# Nanobody variants against a bacterial plasmid stabilization protein

The target, a bacterial plasmid stabilization protein: MRMIELLDAAEEDLARGAAFYASQSPGLGEYFLDALFSDIDSLLLYAGVHEEHHGFHRLLSRRFPFAIYYRADDEIIRVYAILDCRQAPGPLATRLSIPDE

The starting binder, a 125-residue nanobody: QVQLQESGGGLVQAGGSLRLSCTTSGFSFRYHYYSWFRQAPGEEREFVGEISKDGSSMRYADSVKGRFTISRDNAKNTFYLQMNSLKTEDTAVYYCAREKYLGLYGSDPEDYGPWGQGTQVTVSS

Predicted starting complex, target first:
């Protein structure tokens, strides 16, 4: 069974999203995290099937307007970024450290 | 950045009890596995025990089984090590740590991070 690693930047993305939603309504930050961790856990079954963007797979969250960017090999699924779908593409290239950009 | 901080260390007589706490920062505490390790002078870090993210499953090193209990309080972002029937061999710096990988059960220090700063436990005879 492959392992899932959340890189530091992706964990910070989750914290930022949770803080935003917590400021909107009591309990919404926790609901956001429950949803996003459920999406991340789905990678144990489905890593590799999602559409690629700039050499990363993109998993769209089921319940929130967020995209989870990851790479996977035989042993490890690494989550690099978890970004609001409404943001401009520039932050994506910076966040994923795309060398040819 | 997630940070971990131990507290509750100190000096205790053999046969006594001590309870350590590890408080974490951030929003993601309840989604991760956490462990206690310890390190005596001149020794490598030794696995003490681990608690699952929902607190339903725990495992312990043979040397502490039956004497130490790990628990967690997700509302307080804190987990604990209750140490009973302490022995002089339990003298060490105790560290709390978060497992790196979601859903992995391991005892190697390399599978853990971030780590706390450590708290000294000294058991006198």
């Amino acid at each position: 069974m492959r392992m899932i690693e959340l890189l530091d930047a992706a964990e910070e993305d989750l914290a930022r999203g949770a803080a935003f939603y917590a400021s909107q309504s009591p309990g919404l930050g926790e609901y956001f995290l429950d949803a996003l961790f459920s999406d991340i856990d789905s990678l144990l079954l489905y890593a590799g099937v999602h559409e690629e963007h700039h050499g990363f797979h993109r998993l769209l969250s089921r319940r929130f307007p967020f995209a989870i960017y990851y790479r996977a090999d035989d042993e490890i699924i690494r989550v690099y970024a978890i970004l609001d779908c409404r943001q401009a593409p520039g932050p994506l290239a910076t966040r994923l450290s795309i060398p040819d950009e | 950045q997630v940070q971990l901080q131990e507290s509750g260390g100190g000096l205790v007589q053999a046969g006594g009890s001590l309870r350590l706490s590890c408080t974490t920062s951030g929003f993601s505490f309840r989604y991760h596995y956490y462990s206690w390790f310890r390190q005596a002078p001149g020794e490598e870090r030794e696995f003490v025990g681990e608690i699952s993210k929902d607190g339903s499953s725990m495992r312990y090193a043979d040397s502490v089984k039956g004497r130490f209990t790990i628990s967690r309080d997700n509302a307080k972002n804190t987990f604990y090590l209750q140490m009973n029937s302490l022995k002089t061999e339990d003298t060490a710096v105790y560290y709390c740590a978060r497992e790196k990988y979601l859903g992995l059960y391991g005892s190697d220090p390399e599978d853990y991070g971030p780590w706390g700063q450590g708290t000294q436990v000294t058991v006198s005879s």

Numbering runs sequentially along each chain, with no antibody scheme. All structures and binding outcomes here come from computation, and none has been measured.

The site has a helical face and a strand edge. On the helices, the binder's CDR1 lays F27, S28 and Y31 over a hydrophobic patch formed by target A15, A18, A19, L33 and F37, while binder R30 and Y31 make polar contacts with target D34. At the strand, CDR3 residues Y101, L102 and L104 cover target M3 through L6, with a main-chain hydrogen bond between binder L102 and target I4. Binder R98, also in CDR3, forms a salt bridge with target E11.

## Round 1: F27W+Y31F+M58T

Against the starting design, F27W+Y31F+M58T is predicted to give a better binder. The larger W27 keeps target A15 and L33 and trades A18 and A19 for L14 and F37. Binder F31 stays on target L33 and F37 but, lacking a hydroxyl, loses the hydrogen bonds to D34. Position 58, in CDR2, makes no consistent contact either way. The indole may cover the patch better, though the three effects cannot be separated. This variant becomes the current lead.

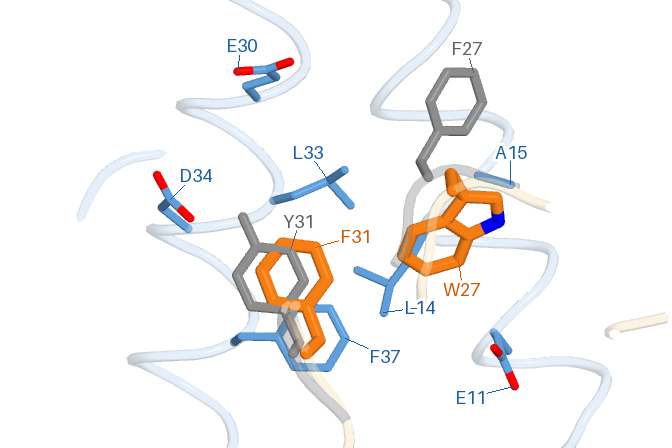
F27W and Y31F, with old side chains in gray, new ones in orange, and target residues including L14, L33, D34 and F37 in blue. These views use one predicted model apiece and draw its polar contacts as dashes; the text counts only contacts that most of the models share.

## Round 2: R30N

If R30N is made, binding is likely to be far poorer. Binder R30 forms a salt bridge with target D34, whereas the short, neutral asparagine finds no lasting partner. Binder F31 gains contact with target D34, but that is presumably little compensation for a charge pair. The current lead keeps R30.

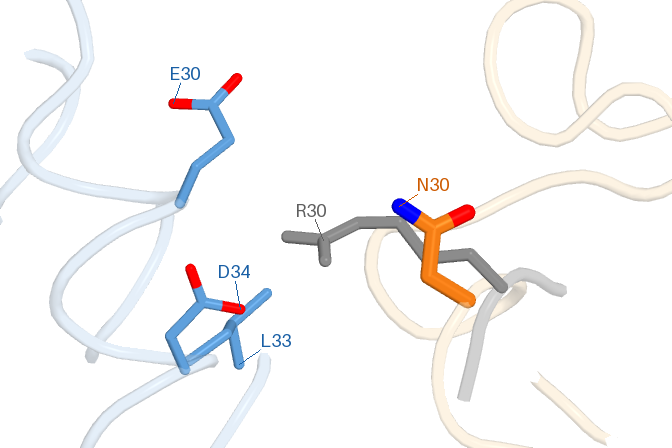
R30N beside target E30, L33 and D34.

## Round 3: S28R+Y101W

In the model, the S28R+Y101W variant seems to bind far less strongly than the current lead. Binder S28 has no regular partner in the lead, while Y101 rests on target M3, I4, E5 and I76. The variant cannot be placed reliably, so its contacts are unknown. Both side chains grow, and crowding at either is plausible. Neither is kept.

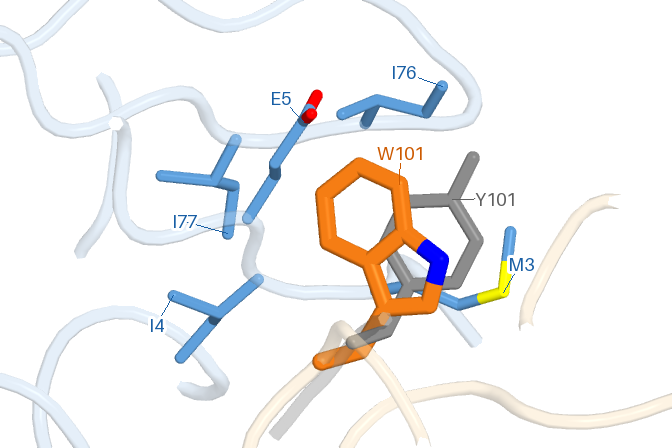
Y101W laid onto the current lead's pose, near target M3, I4, E5 and I76.

## Round 4: W27S+L102K

Set against the current lead, W27S+L102K has greatly inferior predicted binding. Binder W27 covers target L14, A15, L33 and F37, and binder L102 lies against target I4 and F37. No trustworthy pose emerges for the variant. Serine removes a broad nonpolar surface and lysine brings charge to a greasy spot, so either could be responsible. The lead stands.

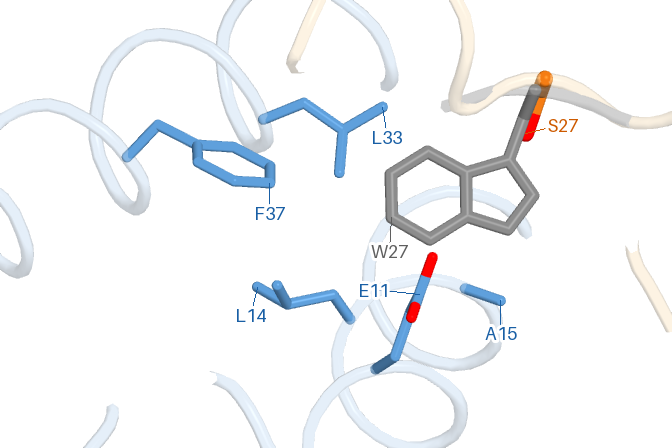
W27S superimposed on the current lead's pose, with target L14, A15, L33 and F37.

## Round 5: L104V

With L104V, predicted binding goes up. The leucine has no persistent contact in the current lead, whereas valine settles against target M3, perhaps because a compact, branched side chain fits better beside the strand. Elsewhere, binder W27 moves from target L14 and F37 to A18, A19 and A22, and binder K53 loses a salt bridge to target D41, so the gain may not be purely local. V104 is carried forward.

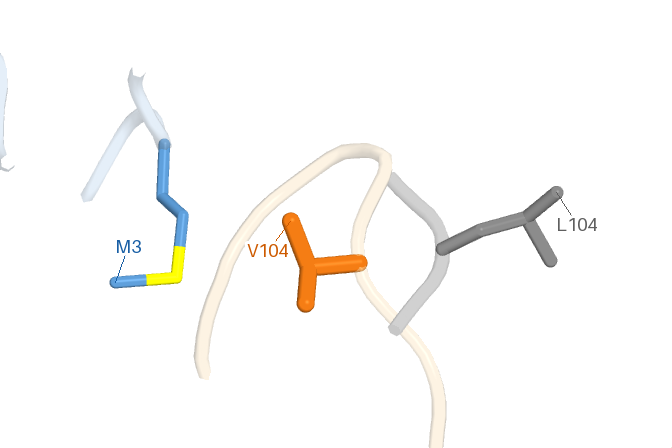
L104V next to target M3.

## Round 6: W27F+F31V+L102V

Grafting W27F+F31V+L102V onto the current lead is expected to loosen its grip greatly. Binder F27 retains target A18 and A19 but gives up A15, A22 and L33, and binder V31 loses target D34. Binder V102 preserves the strand contacts and adds target F37. New contacts appear, including hydrogen bonds from binder Q1 and S28, but apparently cannot offset shrinking three hydrophobic side chains together. The lead is unchanged.

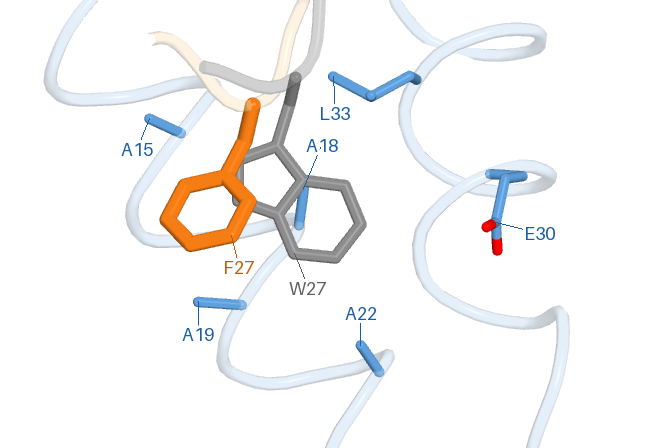
W27F among target A15, A18, A19, A22 and L33.

## Round 7: S28T

Compared with the current lead, S28T is predicted to make a better binder. Serine here touches target F37; threonine keeps that contact and hydrogen-bonds to target E11. Binder H32 also gains a hydrogen bond to target E11, and binder Q1 a backbone hydrogen bond to target E12. The branched side chain may help seat this stretch of CDR1 against the helices. T28 joins the lead.

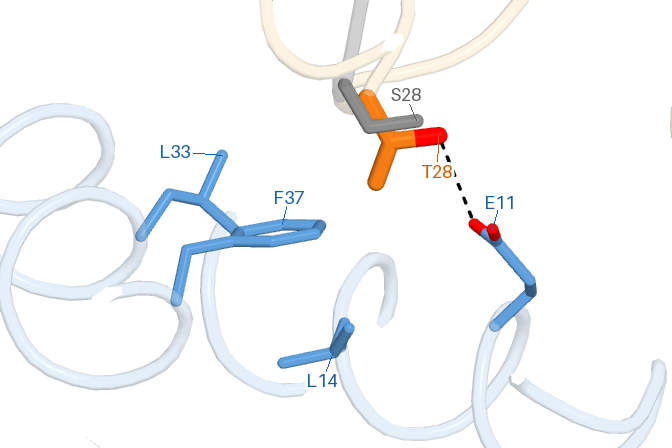
S28T with target E11, L14, L33 and F37.

## Round 8: F31M+R98S

Once F31M+R98S is introduced, binding is likely to be much poorer. Binder S98 cannot replace the arginine's salt bridge to target E11. The pose shifts, with binder M31 leaving target L33 and D34 for E11, L14 and A15 while keeping F37, and binder T28 losing its contacts. The missing charge and the missing ring could each contribute. Both substitutions are dropped.

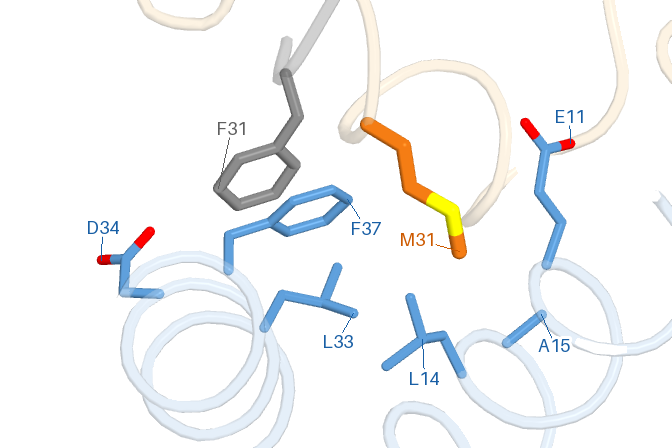
F31M amid target E11, L14, A15, L33, D34 and F37.

## Round 9: F31Y

The F31Y variant seems, by prediction, to bind about as strongly as the current lead. The ring still lies on target L33, D34 and F37, and the hydroxyl restores hydrogen bonds to the side chain and backbone of D34. Binder R30, however, loses its hydrogen bond to the backbone of target E30. That exchange, or the cost of stripping water from the hydroxyl, may cancel the benefit. The lead keeps F31.

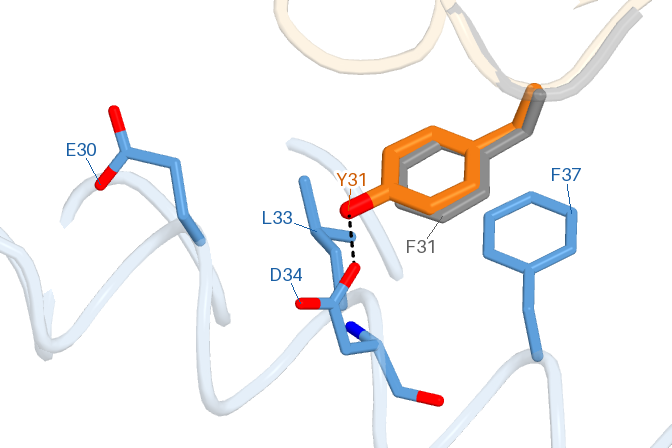
F31Y beside target E30, L33, D34 and F37.

## Round 10: W27F+K100R

When W27F+K100R is compared with the current lead, its computed binding is inferior. Binder F27 holds target A15, A18 and A19 but no longer reaches A22 or L33. Binder position 100 only grazes target I4 and E5, as lysine or arginine. The smaller ring is therefore the likelier cause, although it is not tested alone. Neither substitution is kept.

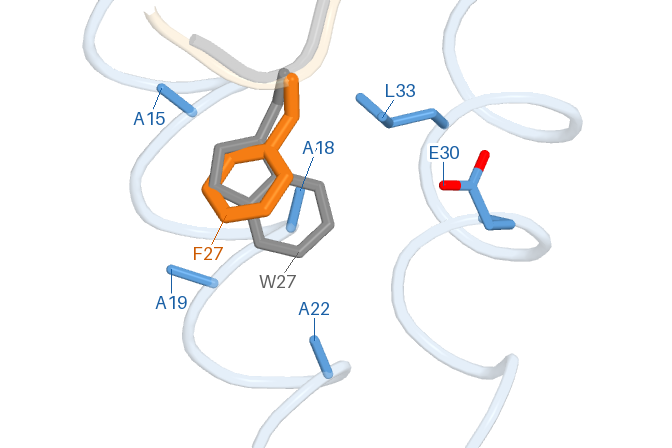
W27F shown with target A15, A18, A19, A22 and L33.

## Round 11: T28V

With T28V, predicted binding stays put. Valine keeps target F37 and replaces the hydrogen bond to target E11 with simple packing. Binder Q1 and H32 also lose their hydrogen bonds, while binder W27 gains target G29. Since valine and threonine are nearly the same shape, a small beta-branched side chain may matter more here than the hydroxyl. The current lead retains T28.

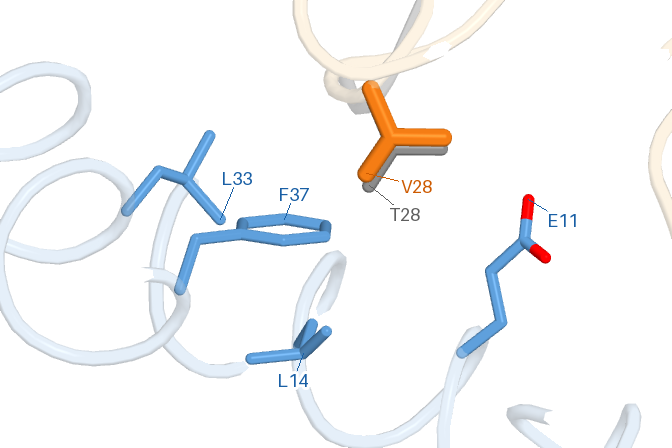
T28V near target E11, L14, L33 and F37.

## Round 12: T28V+F31M+Y101V

Adding T28V+F31M+Y101V to the current lead sharply loosens its predicted grip. The modelled complex is too uncertain to read for contacts. T28V alone is tolerated, so suspicion falls on removing the rings of binder F31, which covers target L33, D34 and F37, and binder Y101, which covers target M3, I4, E5 and I76. The lead stays as it is.

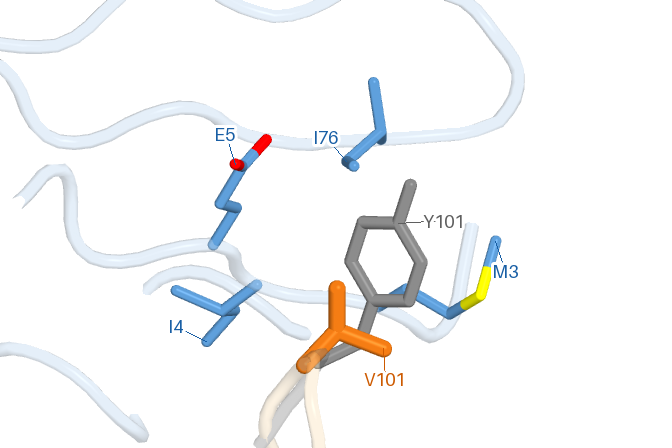
Y101V with target M3, I4, E5 and I76.

## Round 13: R30V+F31H

Against the current lead, R30V+F31H is predicted to leave a poorer binder. Binder V30 loses both the salt bridge to target D34 and the hydrogen bond to the backbone of target E30, while binder H31 keeps the phenylalanine's partners. Losing the arginine again looks costly, though the contacts do not explain why the drop is smaller than with R30N. The variant is set aside.

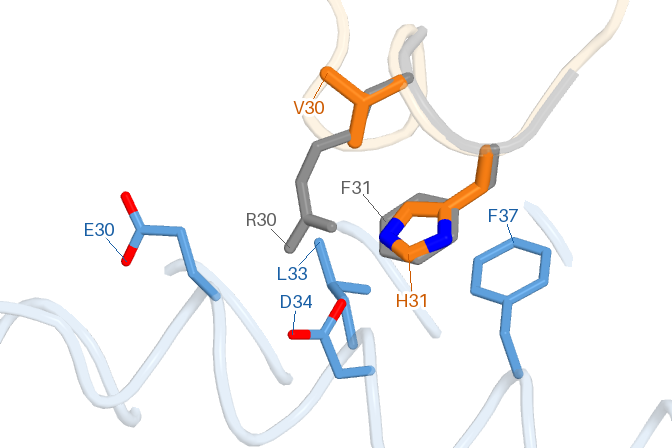
R30V and F31H beside target E30, L33, D34 and F37.

## Round 14: F31I

If F31I is made, binding is likely to be poorer. Where phenylalanine spans target L33, D34 and F37, isoleucine touches only F37. Its CDR1 neighbours pick up some packing, but binder T28 comes off target F37. Hydrophobicity alone thus seems insufficient at position 31, where the reach and flat face of a ring probably count. The current lead is retained.

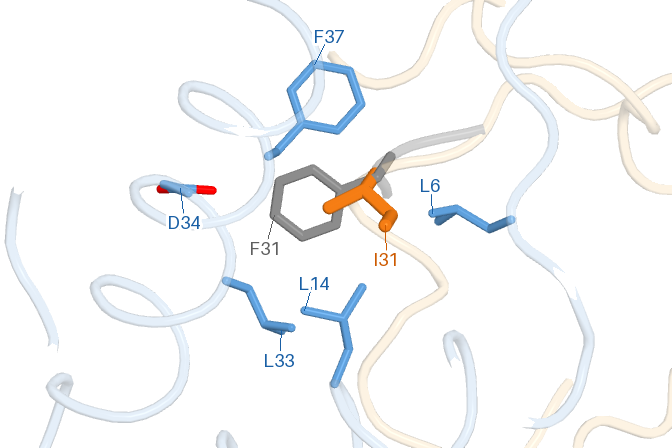
F31I among target L6, L14, L33, D34 and F37.

## Round 15: Y101V+L102I

The Y101V+L102I variant appears, as modelled, to bind much less strongly than the current lead. Binder V101 keeps target M3 and E5 but loses I4 and I76. Binder I102 keeps target I4, including the main-chain hydrogen bond, but loses L6 and F37. Backbone pairing apparently needs side-chain packing around it, though the loss cannot be divided between the two positions. Neither change goes forward.

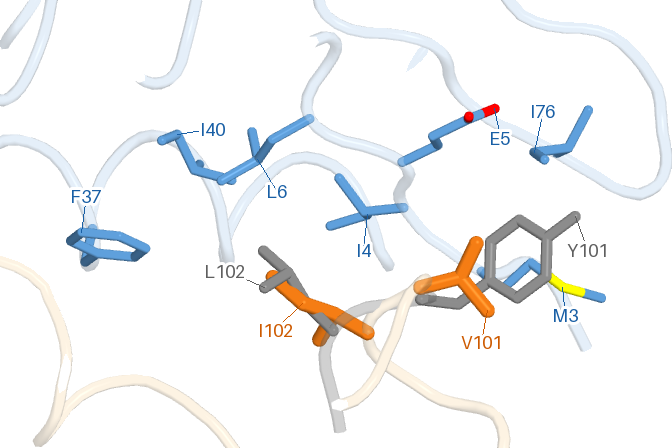
Y101V and L102I with target M3, I4, E5, L6, F37 and I76.

## Round 16: R30K+R98G+Y101I

Set beside the current lead, R30K+R98G+Y101I is far inferior in predicted binding. It alters the arginines that pair with target D34 and E11, along with the tyrosine that covers the target's strands. Lysine keeps a positive charge, but glycine removes a side chain and isoleucine has no ring. Without a dependable pose, there is no telling which matters most. The lead stands.

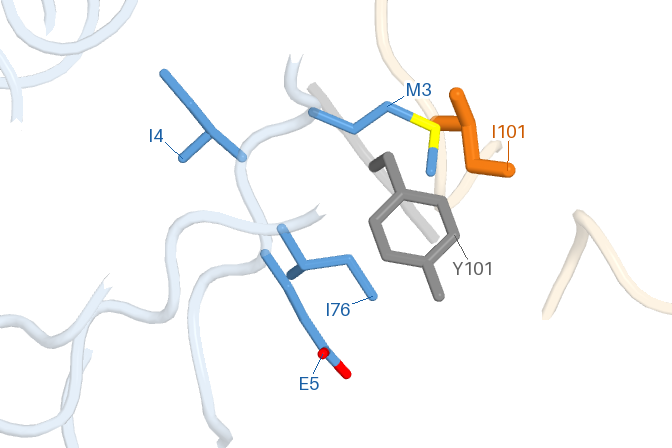
Y101I placed on the current lead's pose, beside target M3, I4, E5 and I76.

## Round 17: T28H

With T28H, computed binding goes down. Histidine leans on target E11 and L14, giving up threonine's hydrogen bond to E11 and its contact with F37. Binder Q1 and H32 lose their hydrogen bonds, and binder L102 loses target F37. T28V sheds the same hydrogen bonds without penalty, so the bulkier ring's fit is the more plausible problem. T28 stays.

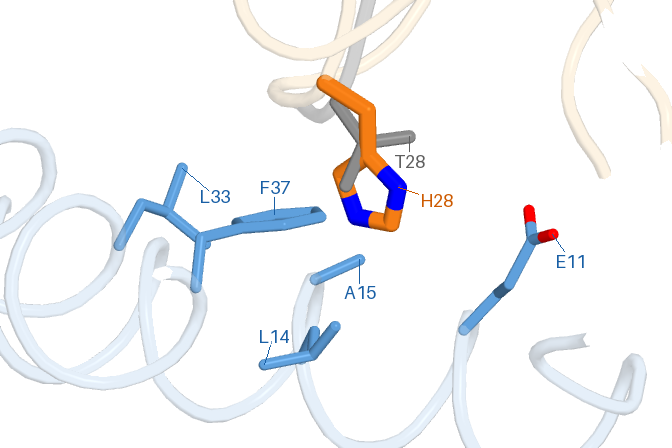
T28H near target E11, L14, A15 and F37.

## Round 18: W27F+R30S+F31I

Building W27F+R30S+F31I into the current lead is expected to weaken its hold severely. Binder F27 keeps only target A18 and A19, binder S30 loses the salt bridge and merely brushes target L33, and binder I31 keeps only target F37. New packing appears around target E11 and L14, but CDR1 has largely let go of target L33 and D34, which probably explains the loss. The variant is discarded.

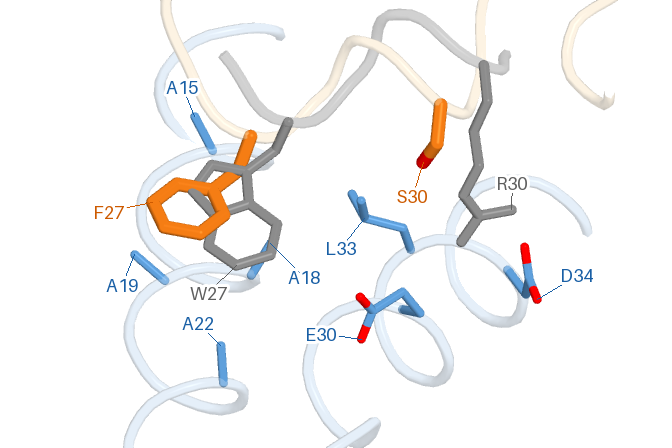
W27F and R30S with target A18, A19, E30, L33 and D34.

## Round 19: F31Y+G106S

Relative to the current lead, F31Y+G106S is predicted to yield a better binder. Binder Y31 stays on target L33 and F37 and adds hydrogen bonds to D34, while binder R30 loses target E30 and binder Y101 loses target I4. Position 106, in CDR3, has no sustained target contact before or after. Since F31Y alone is neutral, G106S appears to make the difference, by itself or together with the tyrosine. Serine might stiffen the loop, but the contacts offer no explanation. Both substitutions are kept.

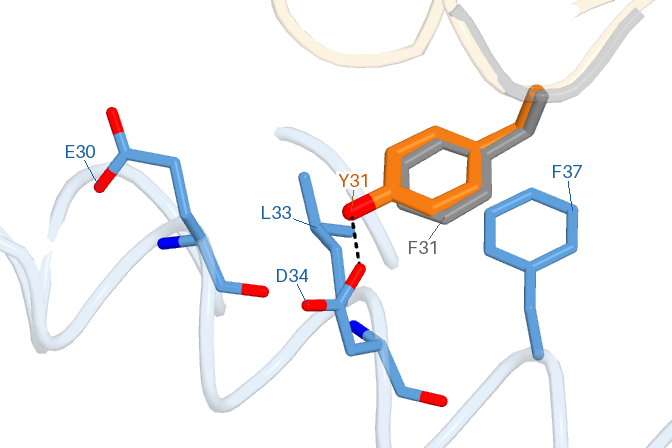
F31Y shown with target E30, L33, D34 and F37.

## The final design

The round 19 variant ranks best overall and is predicted to bind far better than the start. It carries F27W+S28T+M58T+L104V+G106S, with position 31 back at its starting tyrosine, and its interface is modelled with confidence.

Its sequence: QVQLQESGGGLVQAGGSLRLSCTTSGWTFRYHYYSWFRQAPGEEREFVGEISKDGSSTRYADSVKGRFTISRDNAKNTFYLQMNSLKTEDTAVYYCAREKYLGVYSSDPEDYGPWGQGTQVTVSS

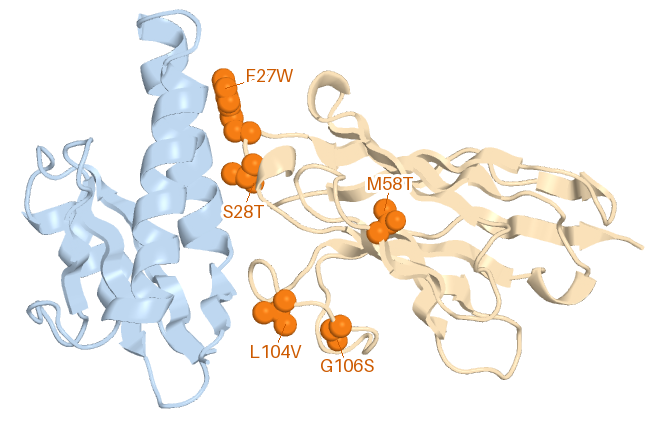
The whole final complex, with the target in pale blue, the binder in pale orange, and side chains that differ from the start as orange spheres.

## What this target wants from a binder

On the helical face, the predictions favor broad aromatic cover. Tryptophan at binder position 27 spreads over the target's alanines and L33, and tyrosine or phenylalanine at binder position 31 spans target L33 and F37. Between them, position 28 does best with a small beta-branched residue, threonine or valine. Arginines at binder positions 30 and 98 meet target D34 and E11, with firmer evidence for R30 because R98 is never changed alone.

At the strand edge, the favored arrangement has binder Y101 over target M3, E5 and I76, binder L102 supplying packing and a main-chain hydrogen bond to target I4, and a compact binder V104 against target M3. Binder S106 is favored alongside Y31, for reasons that remain unclear.

The predictions argue against neutralizing the binder's interface arginines, placing a bulky residue at 28, replacing the rings at 31 and 101 with aliphatic side chains, or shrinking several hydrophobic residues at once. They also give little reason to chase an extra hydrogen bond for its own sake: at 28 and 31, side chains of similar shape fare about equally with or without a hydroxyl.